# Design review: an antibody Fv against a gammaproteobacterial antibiotic biosynthesis monooxygenase family protein

Target sequence, possibly a single domain of the protein: MCILEMVTFTVKMGVTEEHLQALSQDFEKALKREVPGFIRRSLVKSIANNLWIELIWWDSMKSASLALEVVTKTREFDMYCSALLDGGGNDISYFQAISTV

Starting Fv: VH: DVQLQESGPSLVKPSQTLSLTCSVTGDFVTHGFWSWIRKFPGNRLEYMGYVNPFGKAGYNPSLKSRISITRDTSKNQYYLDLNSVTTEDTATYYCANLHSAYWGQGTLVTVSA VL: DIVLTQSPATLSVTPGNSVSLSCRASQSVDDLLHWYQQKSHESPRLLIKFATELESGIPSRFSGSGSGTDFTLSINSVETEDFGMYFCQQNFQYRFTFGGGTKLEIK

Here is the predicted structure of the unmutated complex.
């Protein structure tokens, strides 16, 4: 059973798309290194506004839960979070994959 | 070593706001979910709420109208505000990170006229 | 919210005997169920994580079993230091709740 983690966020003034993409790629390396059950990740931006979404696929809720205990202590996570606007409506949601295209 | 220390008043009058601080050393309040839990005189534990790695709070529905949990990453602290307290809010209040099994020692707050 | 129902509320046991404590969830929490001990005037102490995994430093007489909705904490050969409150706690989808607790007391 696949689980989709959806993290919505905004970024601090002055953070470029190139810089955020590099932070996101480093974060992916930390996920692959540290968390069993990580499947894949995508970073997307809203066409209409300054909203970003990290889409992270996990093999289970257990893996997603363990990731918070492990990856949040990495340098890559700290660097990524430093670019995000704190309290700016950021959110984490979880979904069960029913079908994909 | 990670240490959590609750601080704030031990006595609060009814209808006032209970405000507590958790000071964290040895880890960062941006790492995971940081919680407030309370223990009532009858030894029942109640989960009150958290602040997540992005600074967003989540609350126990029974408290949602009167609770606020916030953080200050520069001080490495997070906070509890519980509005409009009554004597039923008398409890020992703990700060905790449940995923990492970190707990403060707890602070007794008595709500009394 | 996910309700955790613990039974019995109080369990009296003679030291040396074994006991089992029950926790039932109102909906599946997979294995995201954890067990805590709390003695008087102490902070809660994690015993079992993820339903079955013994926390480092916890005596092997403690064990956990179950998944989904029905969970059990077992204490083999209860010792005098084991008396106190026991709580289950779940964090499925970040909706944290505690059970009502079981008091383990000397018979």
């Amino acid at each position: 059973m696949c689980i989709l983690e959806m993290v919505t966020f905004t970024v601090k003034m002055g953070v470029t798309e190139e810089h955020l993409q590099a932070l996101s790629q480093d974060f992916e390396k930390a996920l692959k290194r540290e968390v069993p059950g990580f499947i894949r990740r995508s970073l997307v931006k809203s066409i209409a506004n300054n909203l970003w979404i990290e889409l992270i696929w996990w093999d289970s809720m257990k893996s997603a839960s363990l990731a918070l205990e492990v990856v949040t202590k990495t340098r890559e996570f700290d660097m990524y979070c430093s670019a995000l606007l704190d309290g700016g409506g950021n959110d984490i949601s979880y979904f069960q994959a029913i079908s994909t295209v | 070593d990670v240490q959590l220390q609750e601080s704030g008043p031990s006595l609060v009058k009814p209808s006032q706001t209970l405000s507590l601080t958790c000071s964290v050393t040895g880890d960062f309040v941006t790492h995971g979910f940081w919680s407030w839990i309370r223990k009532f005189p009858g030894n029942r534990l109640e989960y009150m709420g958290y602040v997540n790695p992005f600074g967003k709070a989540g609350y126990n529905p029974s408290l949602k109208s009167r609770i606020s949990i916030t953080r200050d990453t520069s001080k490495n602290q997070y906070y509890l505000d519980l509005n409009s307290v009554t004597t039923e809010d008398t409890a020992t209040y703990y700060c905790a990170n449940l995923h990492s099994a970190y707990w403060g020692q707890g602070t007794l707050v008595t709500v009394s006229a | 919210d996910i309700v955790l129902t613990q039974s019995p509320a109080t369990l009296s046991v003679t030291p040396g005997n074994s006991v089992s404590l029950s926790c039932r969830a109102s909906q599946s929490v997979d294995d995201l169920l954890h067990w805590y001990q709390q003695k008087s005037h102490e902070s809660p102490r994690l015993l079992i994580k993820f339903a079955t995994e013994l926390e480092s430093g916890i005596p092997s007489r403690f064990s956990g079993s179950g998944s989904g909705t029905d969970f059990t904490l077992s204490i083999n050969s209860v010792e005098t230091e084991d008396f106190g409150m026991y709580f289950c706690q779940q964090n499925f989808q970040y909706r944290f709740t505690f059970g009502g607790g079981t008091k383990l007391e000397i018979k």

The site combined helical target residues, mainly between M61 and C81, with loop residues between L84 and I92 and strand residues including V7 and Y94. Numbering runs sequentially along each chain and follows no antibody scheme.

All structures and binding outcomes were computed, not measured. In each round, a script made replacements in the best design so far, called the template.

## Round 1: heavy-chain P53Q / light-chain F92W

The starting Fv had no reliable placement on the target, so neither heavy-chain P53 nor light-chain F92 had assignable contacts. The bottom line on P53Q/F92W was improved predicted binding, and the variant became the template.

Heavy-chain Q53 rested against target F77, and light-chain W92 against target M61. Covering these hydrophobic side chains may have anchored the Fv, though neither replacement was tested alone.

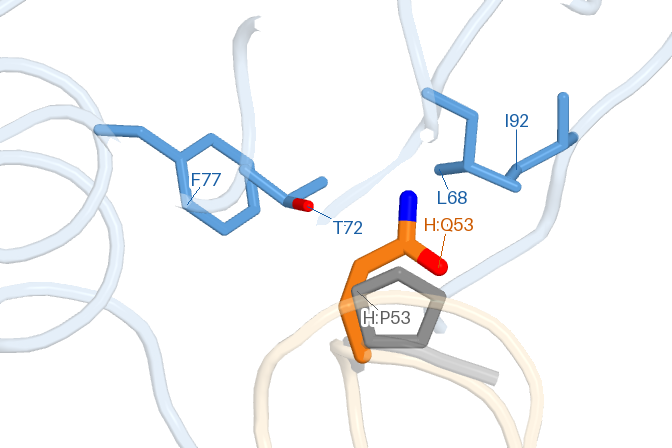
Heavy-chain P53Q with target L68, T72, F77 and I92, the old side chain in gray, the new in orange and target residues in blue. The close-ups each come from a single predicted structure, whose polar contacts are dashed; the text goes by what most predictions agree on, which may be fewer bonds.

## Round 2: heavy-chain N52H/K56G

Heavy-chain N52 had grazed target I92, while heavy-chain K56 lay against target N90 and formed a salt bridge with D91. Per the model, N52H/K56G probably enhanced recognition of the target, and both replacements were carried forward.

Heavy-chain H52 contacted target N90 and I92 and hydrogen-bonded to the N90 backbone. Heavy-chain G56 took over from heavy-chain F54 in bonding to the target G87 backbone. Elsewhere, heavy-chain F54 reached target F77, and light-chain D31 paired with target K62. A closer fit to the target loop plausibly outweighed the lost salt bridge.

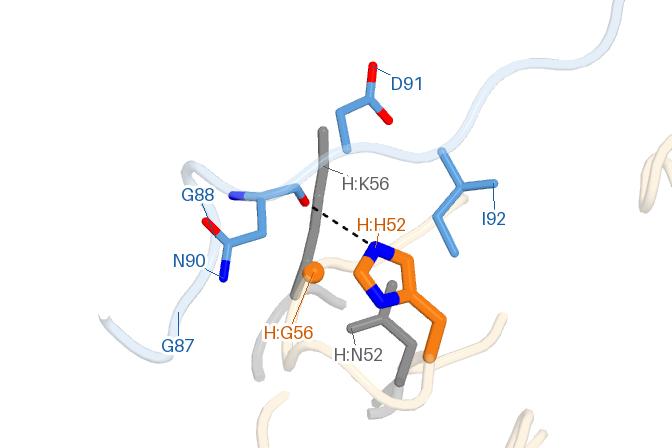
Heavy-chain N52H/K56G with target G87, G88, N90, D91 and I92.

## Round 3: heavy-chain T30I / light-chain L32K

Heavy-chain T30 had only brushed target T72 and F77, whereas light-chain L32 sat against target M61 and K62. The predicted effect of T30I/L32K on binding was strongly negative, and the template stood.

No dependable binding mode remained. A lysine beside target K62 could have been repelled, but the heavy-chain replacement may also have contributed.

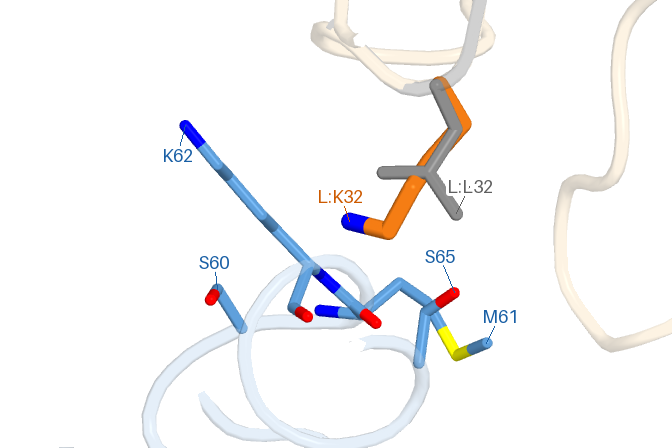
Light-chain L32K, laid onto the template's pose, with target S60, M61, K62 and S65.

## Round 4: heavy-chain G55Y/G56N

In CDR-H2, heavy-chain G55 had skimmed target D86, G87 and G88, and heavy-chain G56 shared a backbone hydrogen bond with target G87. The model indicated that G55Y/G56N greatly weakened the interface, so the pair was dropped.

The Fv could no longer be placed with confidence. Glycine permits close approach and unusual backbone angles, and one or both positions may have needed that freedom.

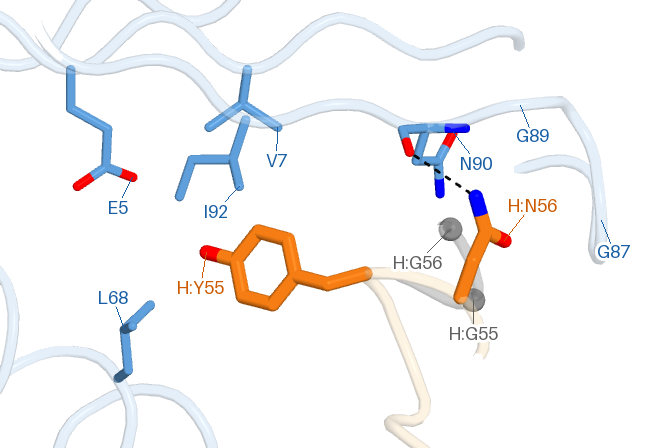
Heavy-chain G55Y/G56N with target residues including G87, G89, N90 and I92.

## Round 5: heavy-chain T30S/F54A

Heavy-chain T30 had lain at the fringe of target T72 and F77. Heavy-chain F54 nestled among target V7, F77, C81, L84, N90 and I92, its backbone bonded to N90. With T30S/F54A, the Fv was expected to bind far less tightly, and the template was retained.

No credible pose emerged. Alanine probably left the largely hydrophobic pocket empty, although its effect was not separated from that of the serine.

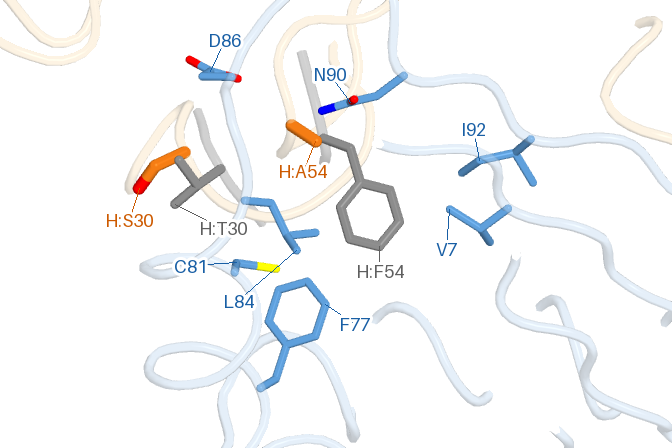
Heavy-chain T30S/F54A, laid onto the template's pose, with target residues including V7, F77, C81 and L84.

## Round 6: heavy-chain G56Y

Heavy-chain G56 had met target G87 backbone to backbone. Variant G56Y had much lower predicted affinity than the template and was discarded.

This replacement alone left the Fv without a reliable pose, suggesting that a bulky, rigid ring was hard to accommodate beside the target loop.

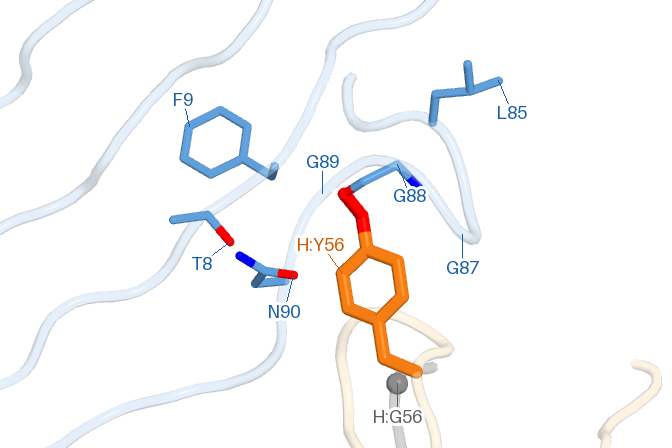
Heavy-chain G56Y with target residues including L85, G87, G88, G89 and N90.

## Round 7: heavy-chain G56R / light-chain Y94E

Heavy-chain G56 had bonded to target G87, and light-chain Y94, in CDR-L3, touched target M61, L68 and Y94. On balance, G56R/Y94E left predicted binding about the same, and the template did not change.

Heavy-chain R56 lay along target N90 and D91. Light-chain E94 still touched target L68 and Y94, and light-chain N91 gained a hydrogen bond to target S65. Heavy-chain position 56 thus appeared to accept a flexible side chain, though opposing effects of the two replacements could have cancelled.

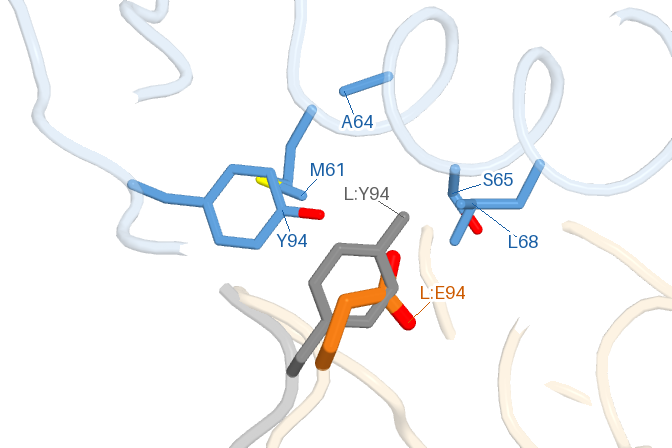
Light-chain Y94E with target M61, A64, S65, L68 and Y94.

## Round 8: heavy-chain G55R / light-chain L32F

Heavy-chain G55 had lightly touched target D86 through G88, and light-chain L32 leaned on target M61 and K62. According to the model, G55R/L32F probably impaired recognition severely, and neither replacement was kept.

The complex had no trustworthy arrangement. Both replacements added bulk, so crowding at either position was possible.

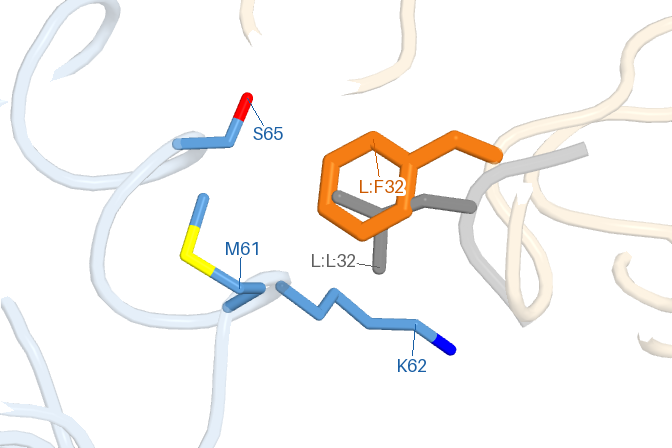
Light-chain L32F with target M61, K62 and S65.

## Round 9: heavy-chain F54M / light-chain W92L

Heavy-chain F54 had filled the pocket around target V7, F77 and L84, while light-chain W92 covered target M61. The computed effect of F54M/W92L on binding was negative, and the template stayed.

Heavy-chain M54 kept only target V7 and L84, while light-chain L92 still reached target M61. The hydrogen bond from heavy-chain H99 to target S65 disappeared, as did the salt bridge from light-chain D31 to target K62. Methionine seemed to fill the pocket less completely than phenylalanine, but either replacement could have caused the decline.

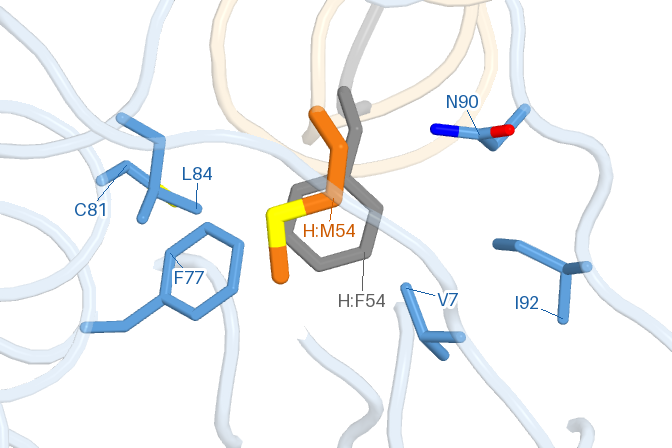
Heavy-chain F54M with target V7, F77, C81, L84, N90 and I92.

## Round 10: heavy-chain G55Y

Heavy-chain G55, which had made only glancing contact with target D86 through G88, was replaced on its own. In the model, G55Y weakened the interface greatly, and it was set aside.

No convincing pose was found, so this replacement was enough to account for round 4. Tyrosine and arginine variants both fared badly here, consistent with a need for glycine's size or flexibility.

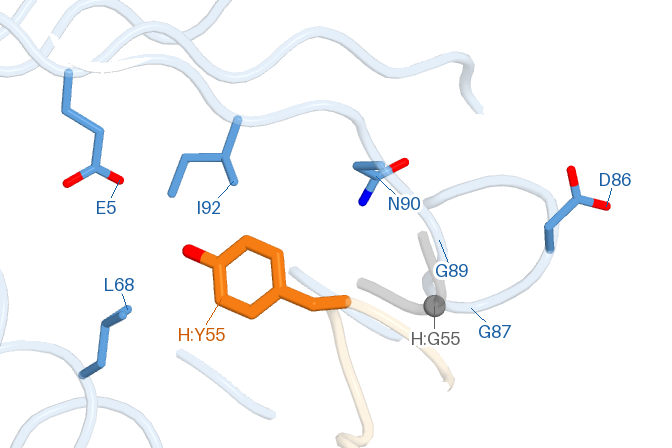
Heavy-chain G55Y with target residues including D86, G87, G89 and N90.

## Round 11: heavy-chain F33L/S100L

Heavy-chain F33, in CDR-H1, had pressed against target L68 and I92, while heavy-chain S100, in CDR-H3, scarcely reached target E69. With F33L/S100L, the Fv was expected to bind more tightly, and this became the template.

Heavy-chain L100 lay against target E69 and K73, while heavy-chain L33 only grazed target L68. The heavy-chain G32 backbone bonded to target T72, and heavy-chain Q53 gained contact with target L68. Leucine may have covered the nonpolar stems of the two charged side chains, or removing the ring may have let neighbouring residues settle closer.

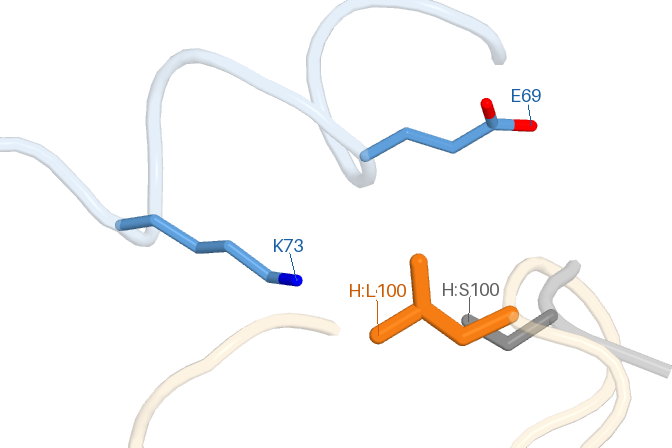
Heavy-chain S100L with target E69 and K73.

## Round 12: light-chain L32Q/N91E

Light-chain L32 had contacted target M61 and K62, and light-chain N91 just reached target S65. The verdict on L32Q/N91E was poorer predicted binding, leaving the template in place.

Both new residues hydrogen-bonded to target S65, and light-chain Q32 kept target M61. However, heavy-chain H99 and H31 lost their bonds to target S65 and D78, respectively, and light-chain D31 lost its salt bridge to target K62. The new polar groups may simply have displaced existing partners.

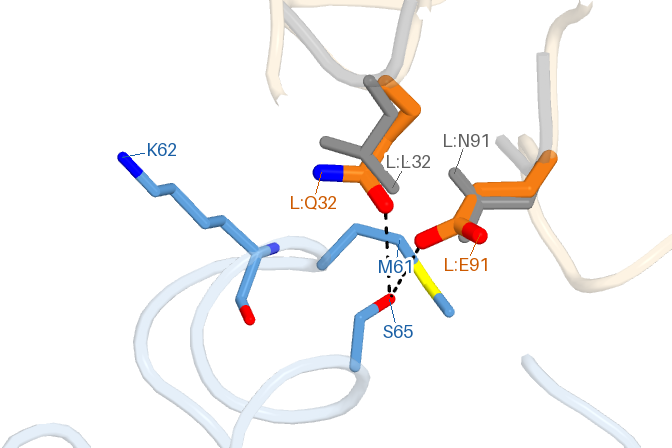
Light-chain L32Q/N91E with target M61, K62 and S65.

## Round 13: heavy-chain G32S / light-chain D31E

The heavy-chain G32 backbone had bonded to target T72, and light-chain D31 formed a salt bridge with target K62. Per the model, G32S/D31E probably impaired recognition, and it was not adopted.

Heavy-chain S32 made no lasting contact, although heavy-chain H31 picked up bonds to target T72. Light-chain E31 touched target K62 without the salt bridge, and heavy-chain H52 lost its bond to target N90. Keeping the charge apparently did not preserve the geometry, though the serine may have shared responsibility.

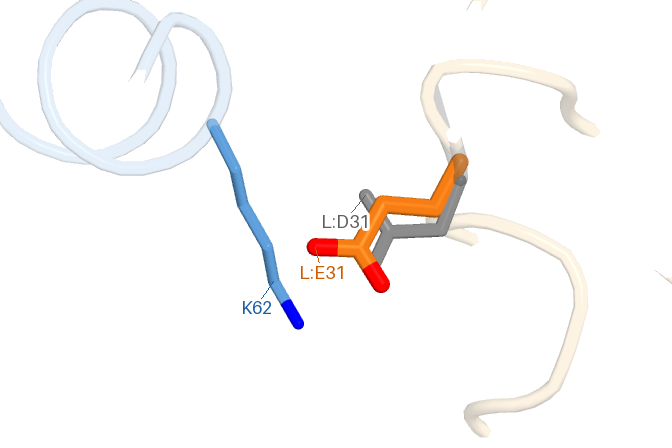
Light-chain D31E with target K62.

## Round 14: heavy-chain F28R

Heavy-chain F28, in CDR-H1, had made no consistent contact with the target. The predicted effect of F28R on binding was positive, and the variant became the template.

The arginine made no consistent contact either. Elsewhere, heavy-chain Y50 gained a hydrogen bond to target D91 and heavy-chain F54 reached target Y80, while heavy-chain H52 and F54 gave up some contact with target N90. These distant shifts did not clearly explain the gain.

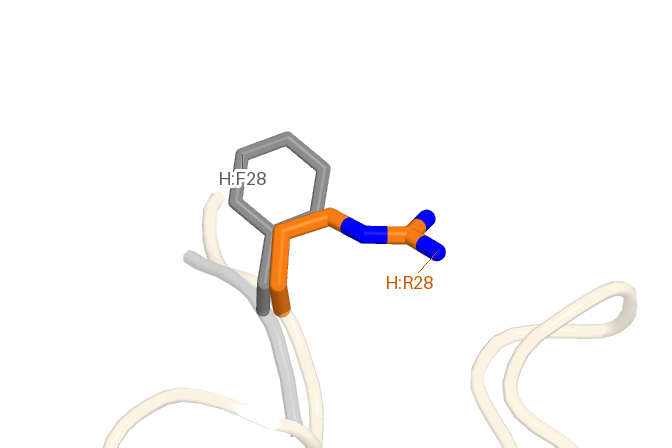
Heavy-chain F28R, with no target residue near enough to be drawn.

## Round 15: heavy-chain F54H / light-chain N91S

In this template, heavy-chain F54 had touched target V7, F77, Y80 and L84, and light-chain N91 hydrogen-bonded to target S65. The model said F54H/N91S weakened the interface, so it was dropped.

Heavy-chain H54 kept target V7 and L84 and gained a backbone bond to N90, but lost F77 and Y80. Light-chain S91 merely brushed target M61, and neither it nor heavy-chain H99 bonded to target S65. A more polar ring in the pocket and the lost hydrogen bonds were both plausible causes.

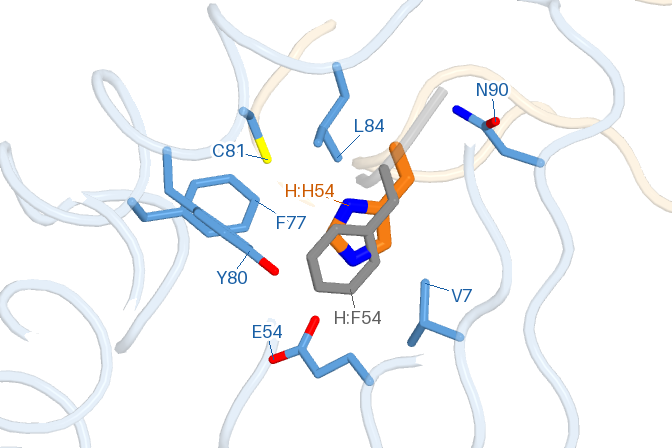
Heavy-chain F54H with target residues including V7, F77, Y80, L84 and N90.

## Round 16: heavy-chain A57R

Heavy-chain A57 had made marginal contact with target N90 and D91. Variant A57R had far lower computed affinity than the template and was rejected.

Heavy-chain R57 formed a salt bridge with target D86, but heavy-chain L33 lost target L68 and light-chain Q93 lost target M61. Heavy-chain R71 already paired with target D86 in the template, so another arginine may have added little. The contacts did not explain the size of the loss.

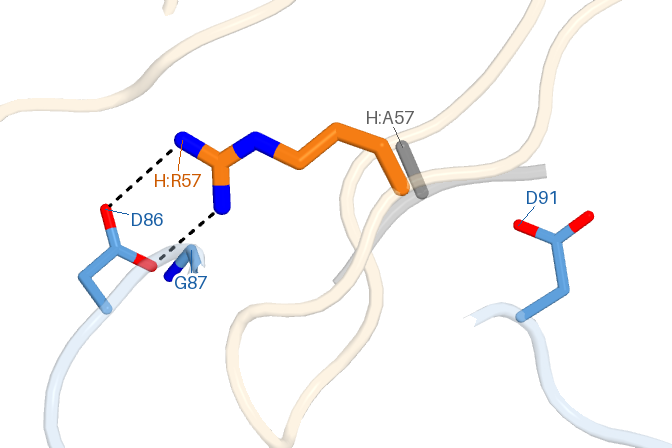
Heavy-chain A57R with target D86, G87 and D91.

## Round 17: heavy-chain Y59W / light-chain R95Y

Heavy-chain Y59 had grazed target D91, with which light-chain R95 formed a salt bridge. The upshot of Y59W/R95Y was essentially unchanged predicted binding, and the template was kept.

Neither new residue held onto the target. Heavy-chain Y50 and H52 lost their hydrogen bonds to target D91 and N90, while heavy-chain H52 and F54 regained other contacts with target N90. The salt bridge therefore seemed dispensable, perhaps because CDR-H2 compensated.

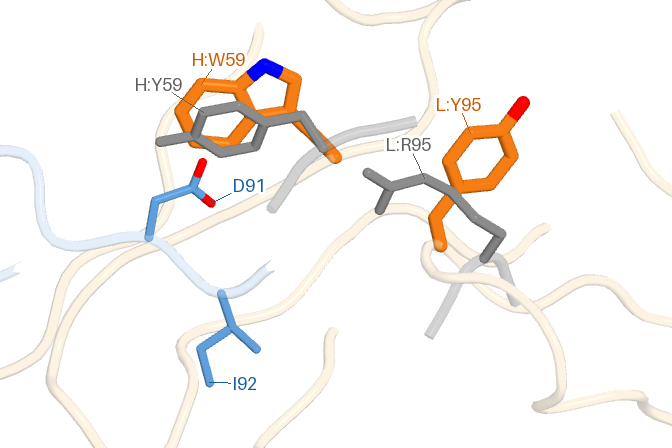
Heavy-chain Y59W and light-chain R95Y with target D91 and I92.

## Round 18: light-chain F50Q/W92V

Light-chain F50, in CDR-L2, had rested on target K62 and L66, and light-chain W92 on target M61. With F50Q/W92V, the Fv was expected to bind much less tightly, and the template stood.

Light-chain Q50 hardly reached target K62, and light-chain V92 had no stable contact. Heavy-chain Y50 and H52 also lost their hydrogen bonds to the target loop. Removing both aromatic rings probably uncovered the target helix, though their separate contributions were unresolved.

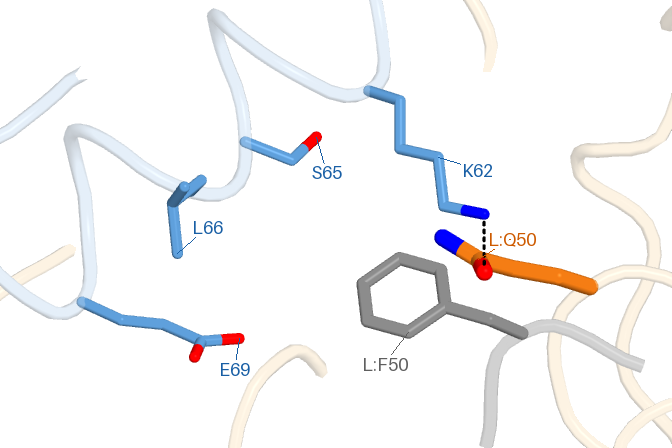
Light-chain F50Q with target K62, S65, L66 and E69.

## The resulting design

The best design came from round 14 and carried heavy-chain F28R/F33L/N52H/P53Q/K56G/S100L and light-chain F92W. Its predicted binding was far better than that of the starting Fv, with moderate confidence in the modelled interface.

Final Fv: VH: DVQLQESGPSLVKPSQTLSLTCSVTGDRVTHGLWSWIRKFPGNRLEYMGYVHQFGGAGYNPSLKSRISITRDTSKNQYYLDLNSVTTEDTATYYCANLHLAYWGQGTLVTVSA VL: DIVLTQSPATLSVTPGNSVSLSCRASQSVDDLLHWYQQKSHESPRLLIKFATELESGIPSRFSGSGSGTDFTLSINSVETEDFGMYFCQQNWQYRFTFGGGTKLEIK

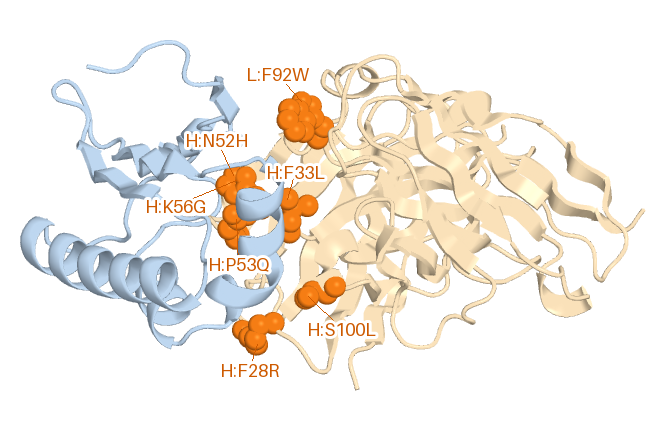
The whole final complex, with the target in pale blue, the Fv in pale orange and side chains that differ from the start as orange spheres.

## What the target wanted from a binder

The predictions favored a hydrophobic aromatic ring at heavy-chain position 54, seated among target V7, F77, Y80 and L84. Around it, they favored heavy-chain H52 against the target loop, heavy-chain Q53 against target L68, T72 and F77, and glycine at heavy-chain position 55. Heavy-chain H31 and G32 added hydrogen bonds to target D78 and T72.

Along the target surface from M61 to E69, the preferred arrangement used nonpolar side chains at light-chain L32, F50 and W92 and heavy-chain L100. Acidic light-chain D31 and E53 paired with target K62, while heavy-chain H99 and light-chain N91 bonded to target S65. Most of these preferences rested on paired replacements or modelled contacts alone. The only isolated gain, heavy-chain F28R, lay outside the contact surface.

The predictions argued most directly against tyrosine at heavy-chain positions 55 and 56 and arginine at heavy-chain position 57. Paired replacements also cautioned against replacing heavy-chain F54 or light-chain L32, or removing light-chain F50 and W92 together. New hydrogen bonds and salt bridges did not by themselves ensure better predicted binding, especially when existing contacts were lost.